# Reading a nanobody interface on a viral structural protein

The starting design is a 114-residue nanobody modelled against a virion structural protein, with CDR1 and CDR2 on a short helix and CDR3 reaching the loop before it. Every structure and change in binding here is computed, with nothing measured.

Target: MATRPNIKLLKGVDNNVYALLNAQTGYPAVTVGAALRIQNKGGPDVYIQEGLASIEVNGGTTLTTNKQACTKSDAVGVIATCINNTIINVEVI

Starting nanobody: QVQLVESGGGLVQAGGSLRLSCAASGSISSAEQVGWYRQAPGKQRELVAAIYSSGRINYADSVKGRFTLSRDNAKNTVYLQMNSLKPEDTAVYYCNVYSYGNYWGQGTQVTVSS

The predicted pose of the binder on its target:
Amino acid sequence: MATRPNIKLLKGVDNNVYALLNAQTGYPAVTVGAALRIQNKGGPDVYIQEGLASIEVNGGTTLTTNKQACTKSDAVGVIATCINNTIINVEVI
Amino acid sequence: QVQLVESGGGLVQAGGSLRLSCAASGSISSAEQVGWYRQAPGKQRELVAAIYSSGRINYADSVKGRFTLSRDNAKNTVYLQMNSLKPEDTAVYYCNVYSYGNYWGQGTQVTVSS
């Protein structure tokens, strides 16, 4: 099993990336604070922000289709938002 | 929306125990994450313990072996048993449910004196 399955992001929701990763059955546990590589696998833009707070409109790091970003180590959380339902792929680095 | 009400906090001497409870206003059985965070003065809120919908339970390294997270889905209640408490465990403890968004309780203060 080479890669982790895509995570579904729901529009209008502060998607808790560590929680969604750890909800995946059959994959290794992800330590909260592990550095993540996050790639937008869908069409809608994805907005990423470290922490647990809601992302304001136009806040966070914008990932257009196929773009990726890395979180730093020791983030207490990672929030992802999107304007329409979409998917991301996440890899622990 | 899910409302969360914590109880069980208080003042305790080092080495003592406390049991935190969190009553949820709705079902938590399908939530992606249910658990507890804490925030000490001047610190960021950090995960203490979580149960995930996968069945996995995570603990912060600083509490492993001392704290036990459990839940009673019939009562929509989450518990955190805290044993061998240390002064560094002093913080406001927040109940958390992640299910189509994050839901937070008001917090309950835990103070551990030396």

Numbering runs sequentially along each chain, without an antibody scheme. The target's helix spans A19 to A23, and the nanobody's framework also rests on target L52 and V76. Mutations are always in the nanobody, and each mutant is compared with the parent sequence, the best design up to that point.

## Around the target's helix

S54T+Y98R changes two contact residues. In CDR2, S54 hydrogen-bonds to the target's N22 backbone and touches A23. In CDR3, Y98 lies against target N15, N16, A19 and L20 and bonds to the N16 backbone. The pair appears to impair predicted binding severely. No reliable pose emerges, and the blame cannot be divided between them.

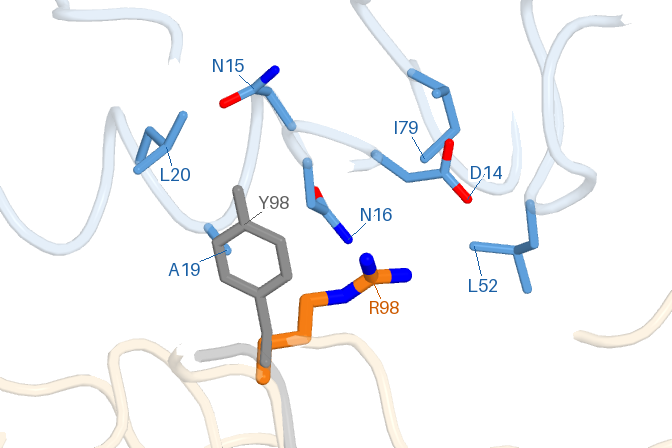
Y98R near target N15, N16, A19 and L20, with the old side chain gray, the new one orange and target residues blue. Only one of the repeated predictions is pictured each time, with dashes for its possible hydrogen bonds; the text goes by what most predictions agree on, which may be fewer bonds.

S54G removes the serine side chain that meets target N22 and A23. The thing to know is that it weakens the modelled interaction. Glycine only grazes target A23 and T25, and nanobody E32 also leaves A23. The lost hydrogen bond is a likely cause.

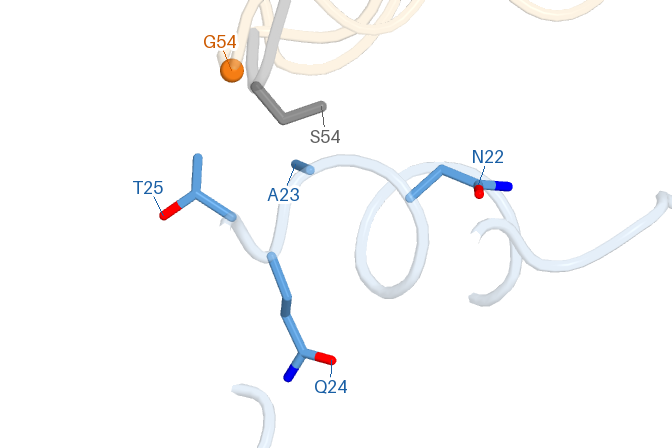
S54G beside target N22, A23, Q24 and T25.

Y52Q replaces the CDR2 ring resting on target A19 and N22. Predicted affinity goes sharply down, with no dependable pose. A flexible polar chain is probably a poor substitute for a flat surface against the helix.

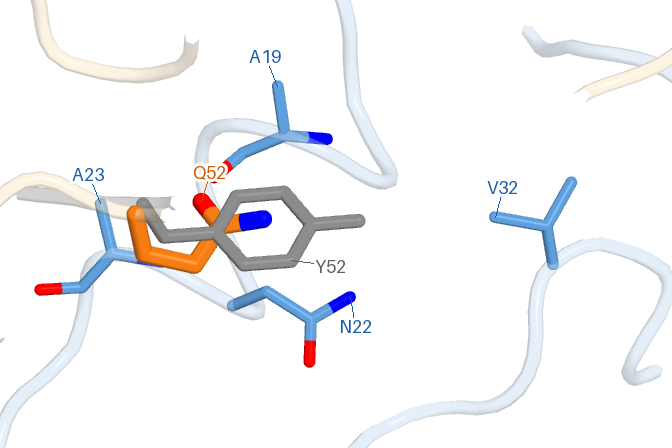
Y52Q laid onto the parent's pose, near target A19, N22, A23 and V32.

Y52T puts a short, branched residue at the same contact with target A19 and N22. It appears to damage predicted binding badly, again leaving the placement uncertain. Threonine may lack the reach to cover both residues.

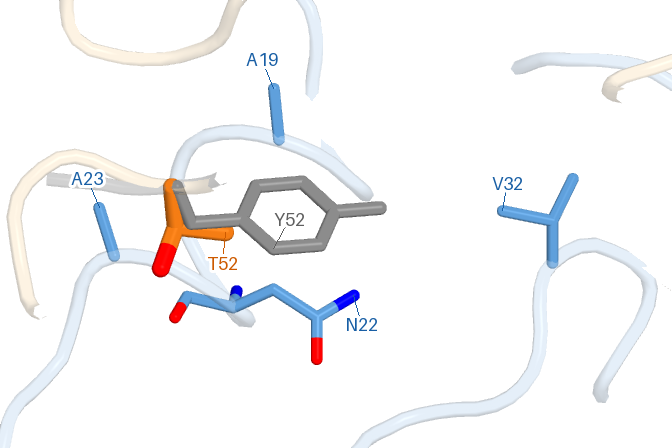
Y52T laid onto the parent's pose, near target A19, N22, A23 and V32.

Y52W offers target A19 and N22 a larger ring in place of tyrosine. This greatly weakens the modelled interaction, and no convincing pose is found. Aromatic character alone seems insufficient, so size and shape probably matter too.

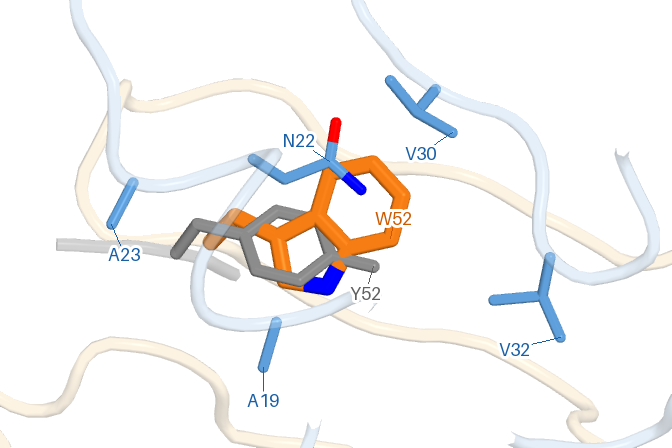
Y52W near target A19, N22, A23, V30 and V32.

## CDR3 and the loop before the helix

Y98N trades the ring spanning target N15, N16, A19 and L20 for a small amide. Predicted affinity falls. Asparagine just brushes target D14 and N16, which suggests that this patch needs broad nonpolar coverage.

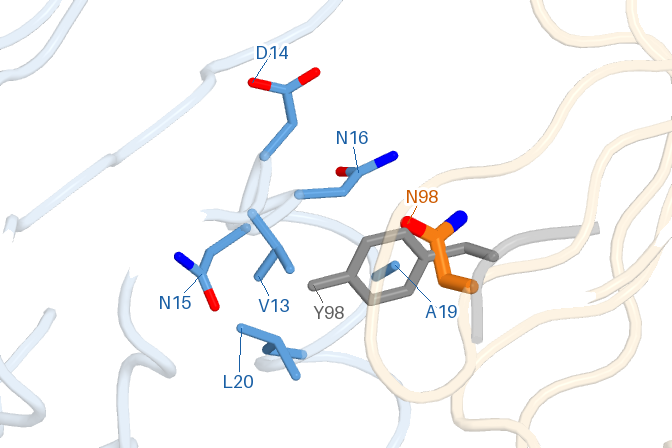
Y98N beside target D14, N15, N16, A19 and L20.

G101A adds a methyl where glycine skims target V13 and D14. It appears to impair binding in the model. Alanine keeps a faint touch on D14 and nanobody N102 gains a hydrogen bond to target N16, but nanobody E32 loses target L20 and A23. The methyl may shift the loop and, with it, the wider fit.

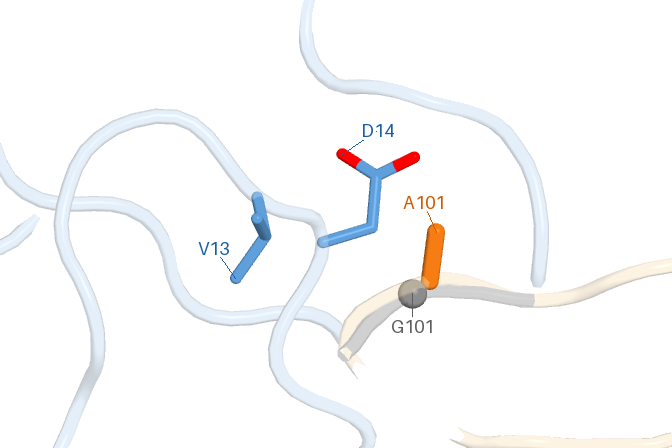
G101A beside target V13 and D14.

Y100R swaps the ring on target L10 for a long, positively charged side chain. This strengthens the predicted interaction, and the mutant becomes the parent sequence. Arginine still lies against L10, while framework W104 loses target L52. These contacts do not explain the gain.

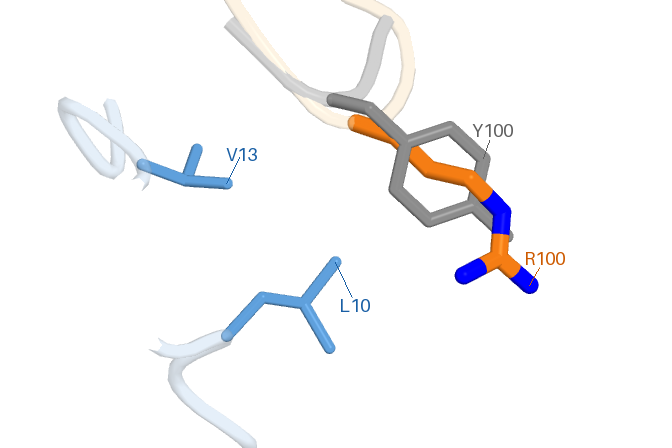
Y100R beside target L10 and V13.

## Both ends of the helix

S54T, now alone, adds a methyl to the serine that meets target N22 and A23. Computed affinity goes down. Threonine keeps both the backbone hydrogen bond and the A23 contact, but nanobody R56 stops packing against target N22. The branch may disturb that neighbor.

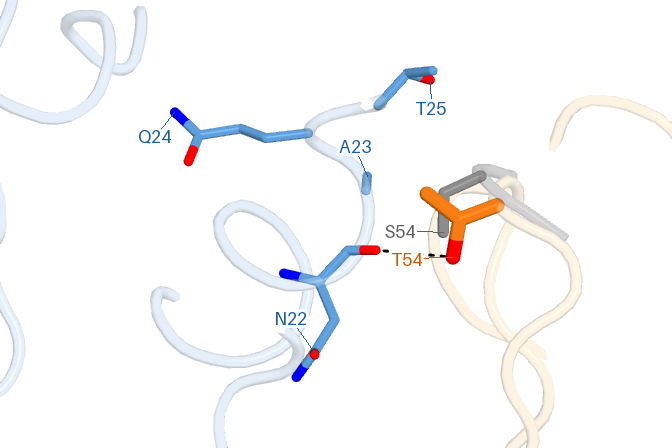
S54T beside target N22, A23, Q24 and T25.

Y98F removes the hydroxyl from the residue that covers target N15, N16, A19 and L20 and bonds to the N16 backbone. It appears to improve predicted binding, so it joins Y100R in the parent sequence. Phenylalanine keeps the packing and gives up the hydrogen bond. The ring is probably what counts, and the hydroxyl's bond may not repay the cost of shedding water.

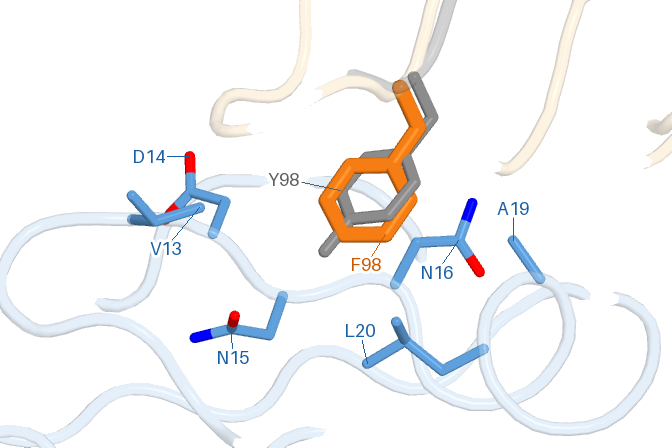
Y98F beside target N15, N16, A19 and L20.

S54G returns on this updated parent, where serine still engages target N22 and A23. This time it weakens the modelled interaction greatly. Only a glancing contact with target T25 remains at that position, and the CDR3 mutations evidently do not make up for the missing side chain.

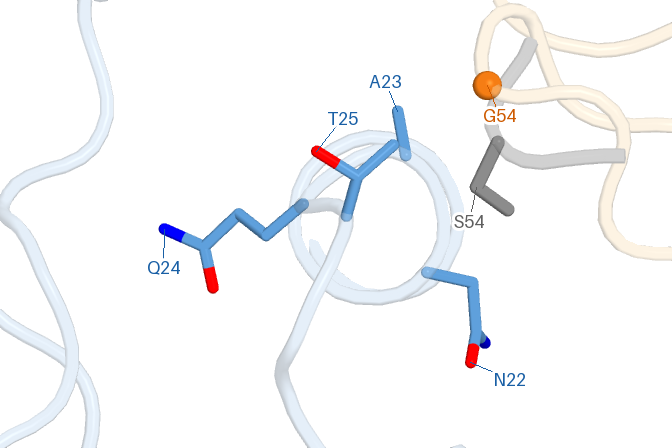
S54G beside target N22, A23, Q24 and T25.

S54V presents a nonpolar branch where serine bonds to target N22 and touches A23. Predicted affinity drops. Valine sits against target A23 and T25 but cannot make the side-chain hydrogen bond. Together with glycine and threonine, this suggests the site wants a hydroxyl with minimal bulk.

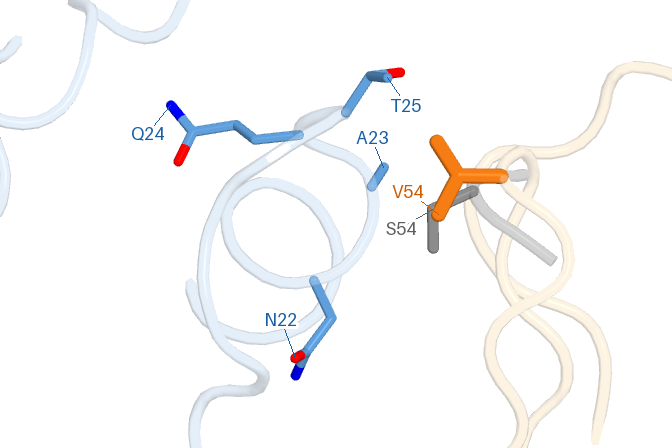
S54V beside target N22, A23, Q24 and T25.

Y52P exchanges the tyrosine on target A19 and N22 for a compact, rigid residue. It appears to impair modelled binding. Proline retains N22 but loses A19, and nanobody R56 gives up its bond to the N22 backbone. Tyrosine may both cover the helix and help position R56.

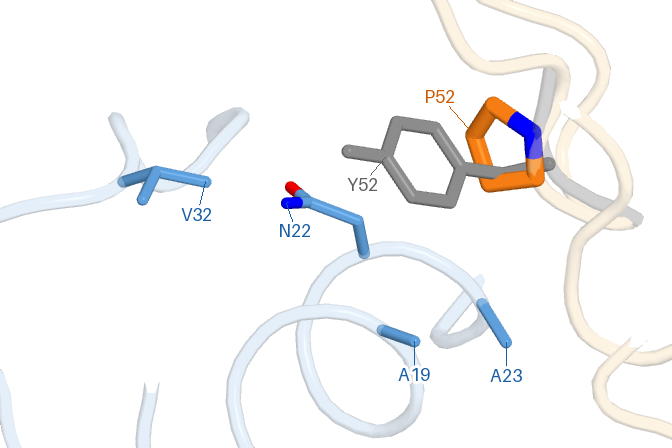
Y52P near target A19, N22, A23 and V32.

Y52W+R100K alters the ring on target A19 and N22 along with the arginine on target L10. The predicted interaction is far weaker, with no trustworthy pose. Y52W did the same alone on the starting design, so this says little about lysine.

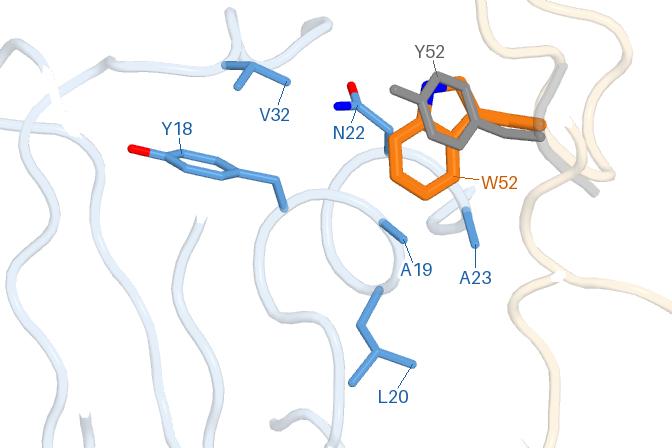
Y52W laid onto the parent's pose, near target A19, L20, N22 and A23.

## CDR1 and CDR3 across target L20

E32Y+I57T changes a CDR1 glutamate, which in this parent packs only against target A23, and a CDR2 isoleucine with no consistent target contact. Predicted affinity goes up, and both mutations enter the parent sequence. Y32 covers target L20 and A23, while T57 stays off the target. An aromatic ring plausibly suits that nonpolar face better than a carboxylate, though neither mutation is tested alone.

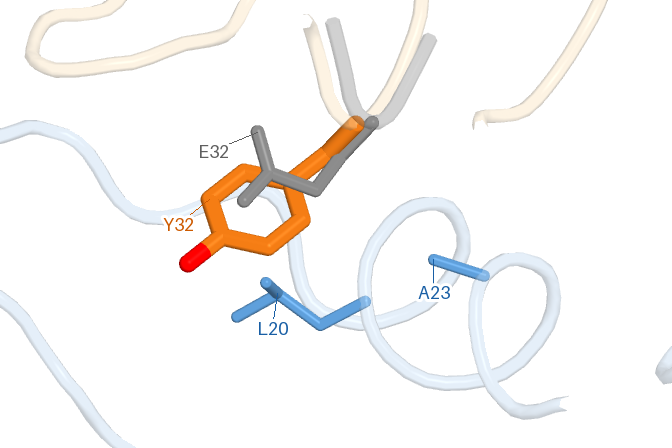
E32Y beside target L20 and A23.

F98A+S99D replaces the ring on target N15, N16, A19 and L20, plus a serine that grazes target L10. The pair appears to impair predicted binding. Neither new residue holds a stable contact. Nanobody Y32 moves from target A23 toward N16 and A19, while R56 and N102 lose bonds to the target's Q24 and D14 backbones, respectively. Losing the ring fits the Y98N result, but the aspartate may contribute too.

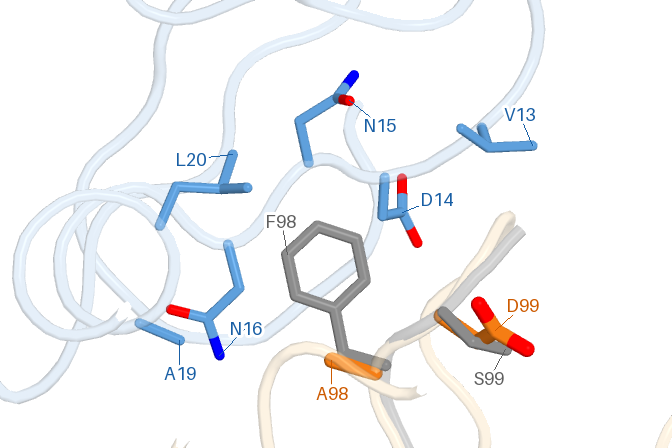
F98A+S99D near target V13, D14, N15, N16, A19 and L20.

## The interface as a whole

The best design carries E32Y+I57T+Y98F+Y100R. It is predicted to bind far better than the start, with a confidently modelled interface.

Best design: QVQLVESGGGLVQAGGSLRLSCAASGSISSAYQVGWYRQAPGKQRELVAAIYSSGRTNYADSVKGRFTLSRDNAKNTVYLQMNSLKPEDTAVYYCNVFSRGNYWGQGTQVTVSS

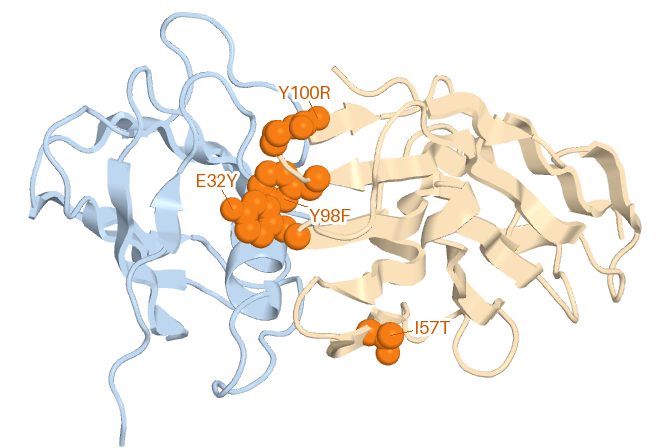
The final complex, with the target pale blue, the nanobody pale orange and side chains that differ from the start as orange spheres.

The predictions favor a nanobody that covers the target's helix with aromatic rings: F98 over N15, N16, A19 and L20, Y52 over A19 and N22, and probably Y32 over L20 and A23. They also favor a small hydroxyl at S54, bonded to the target's N22 backbone. Arginine is preferred to tyrosine at nanobody position 100, although it makes no steady contact in the final model.

Other contacts are never mutated, so their preferences remain unknown. Nanobody R56 bonds to the backbone of target N22, Q24 and Y27, N102 to that of D14, and Y37 to N16. Nanobody Q33 rests on target A19, and the framework on target L52 and V76.

On the nanobody, the models argue against shrinking or enlarging Y52, removing or branching S54, losing the ring at position 98, or adding even a methyl at G101.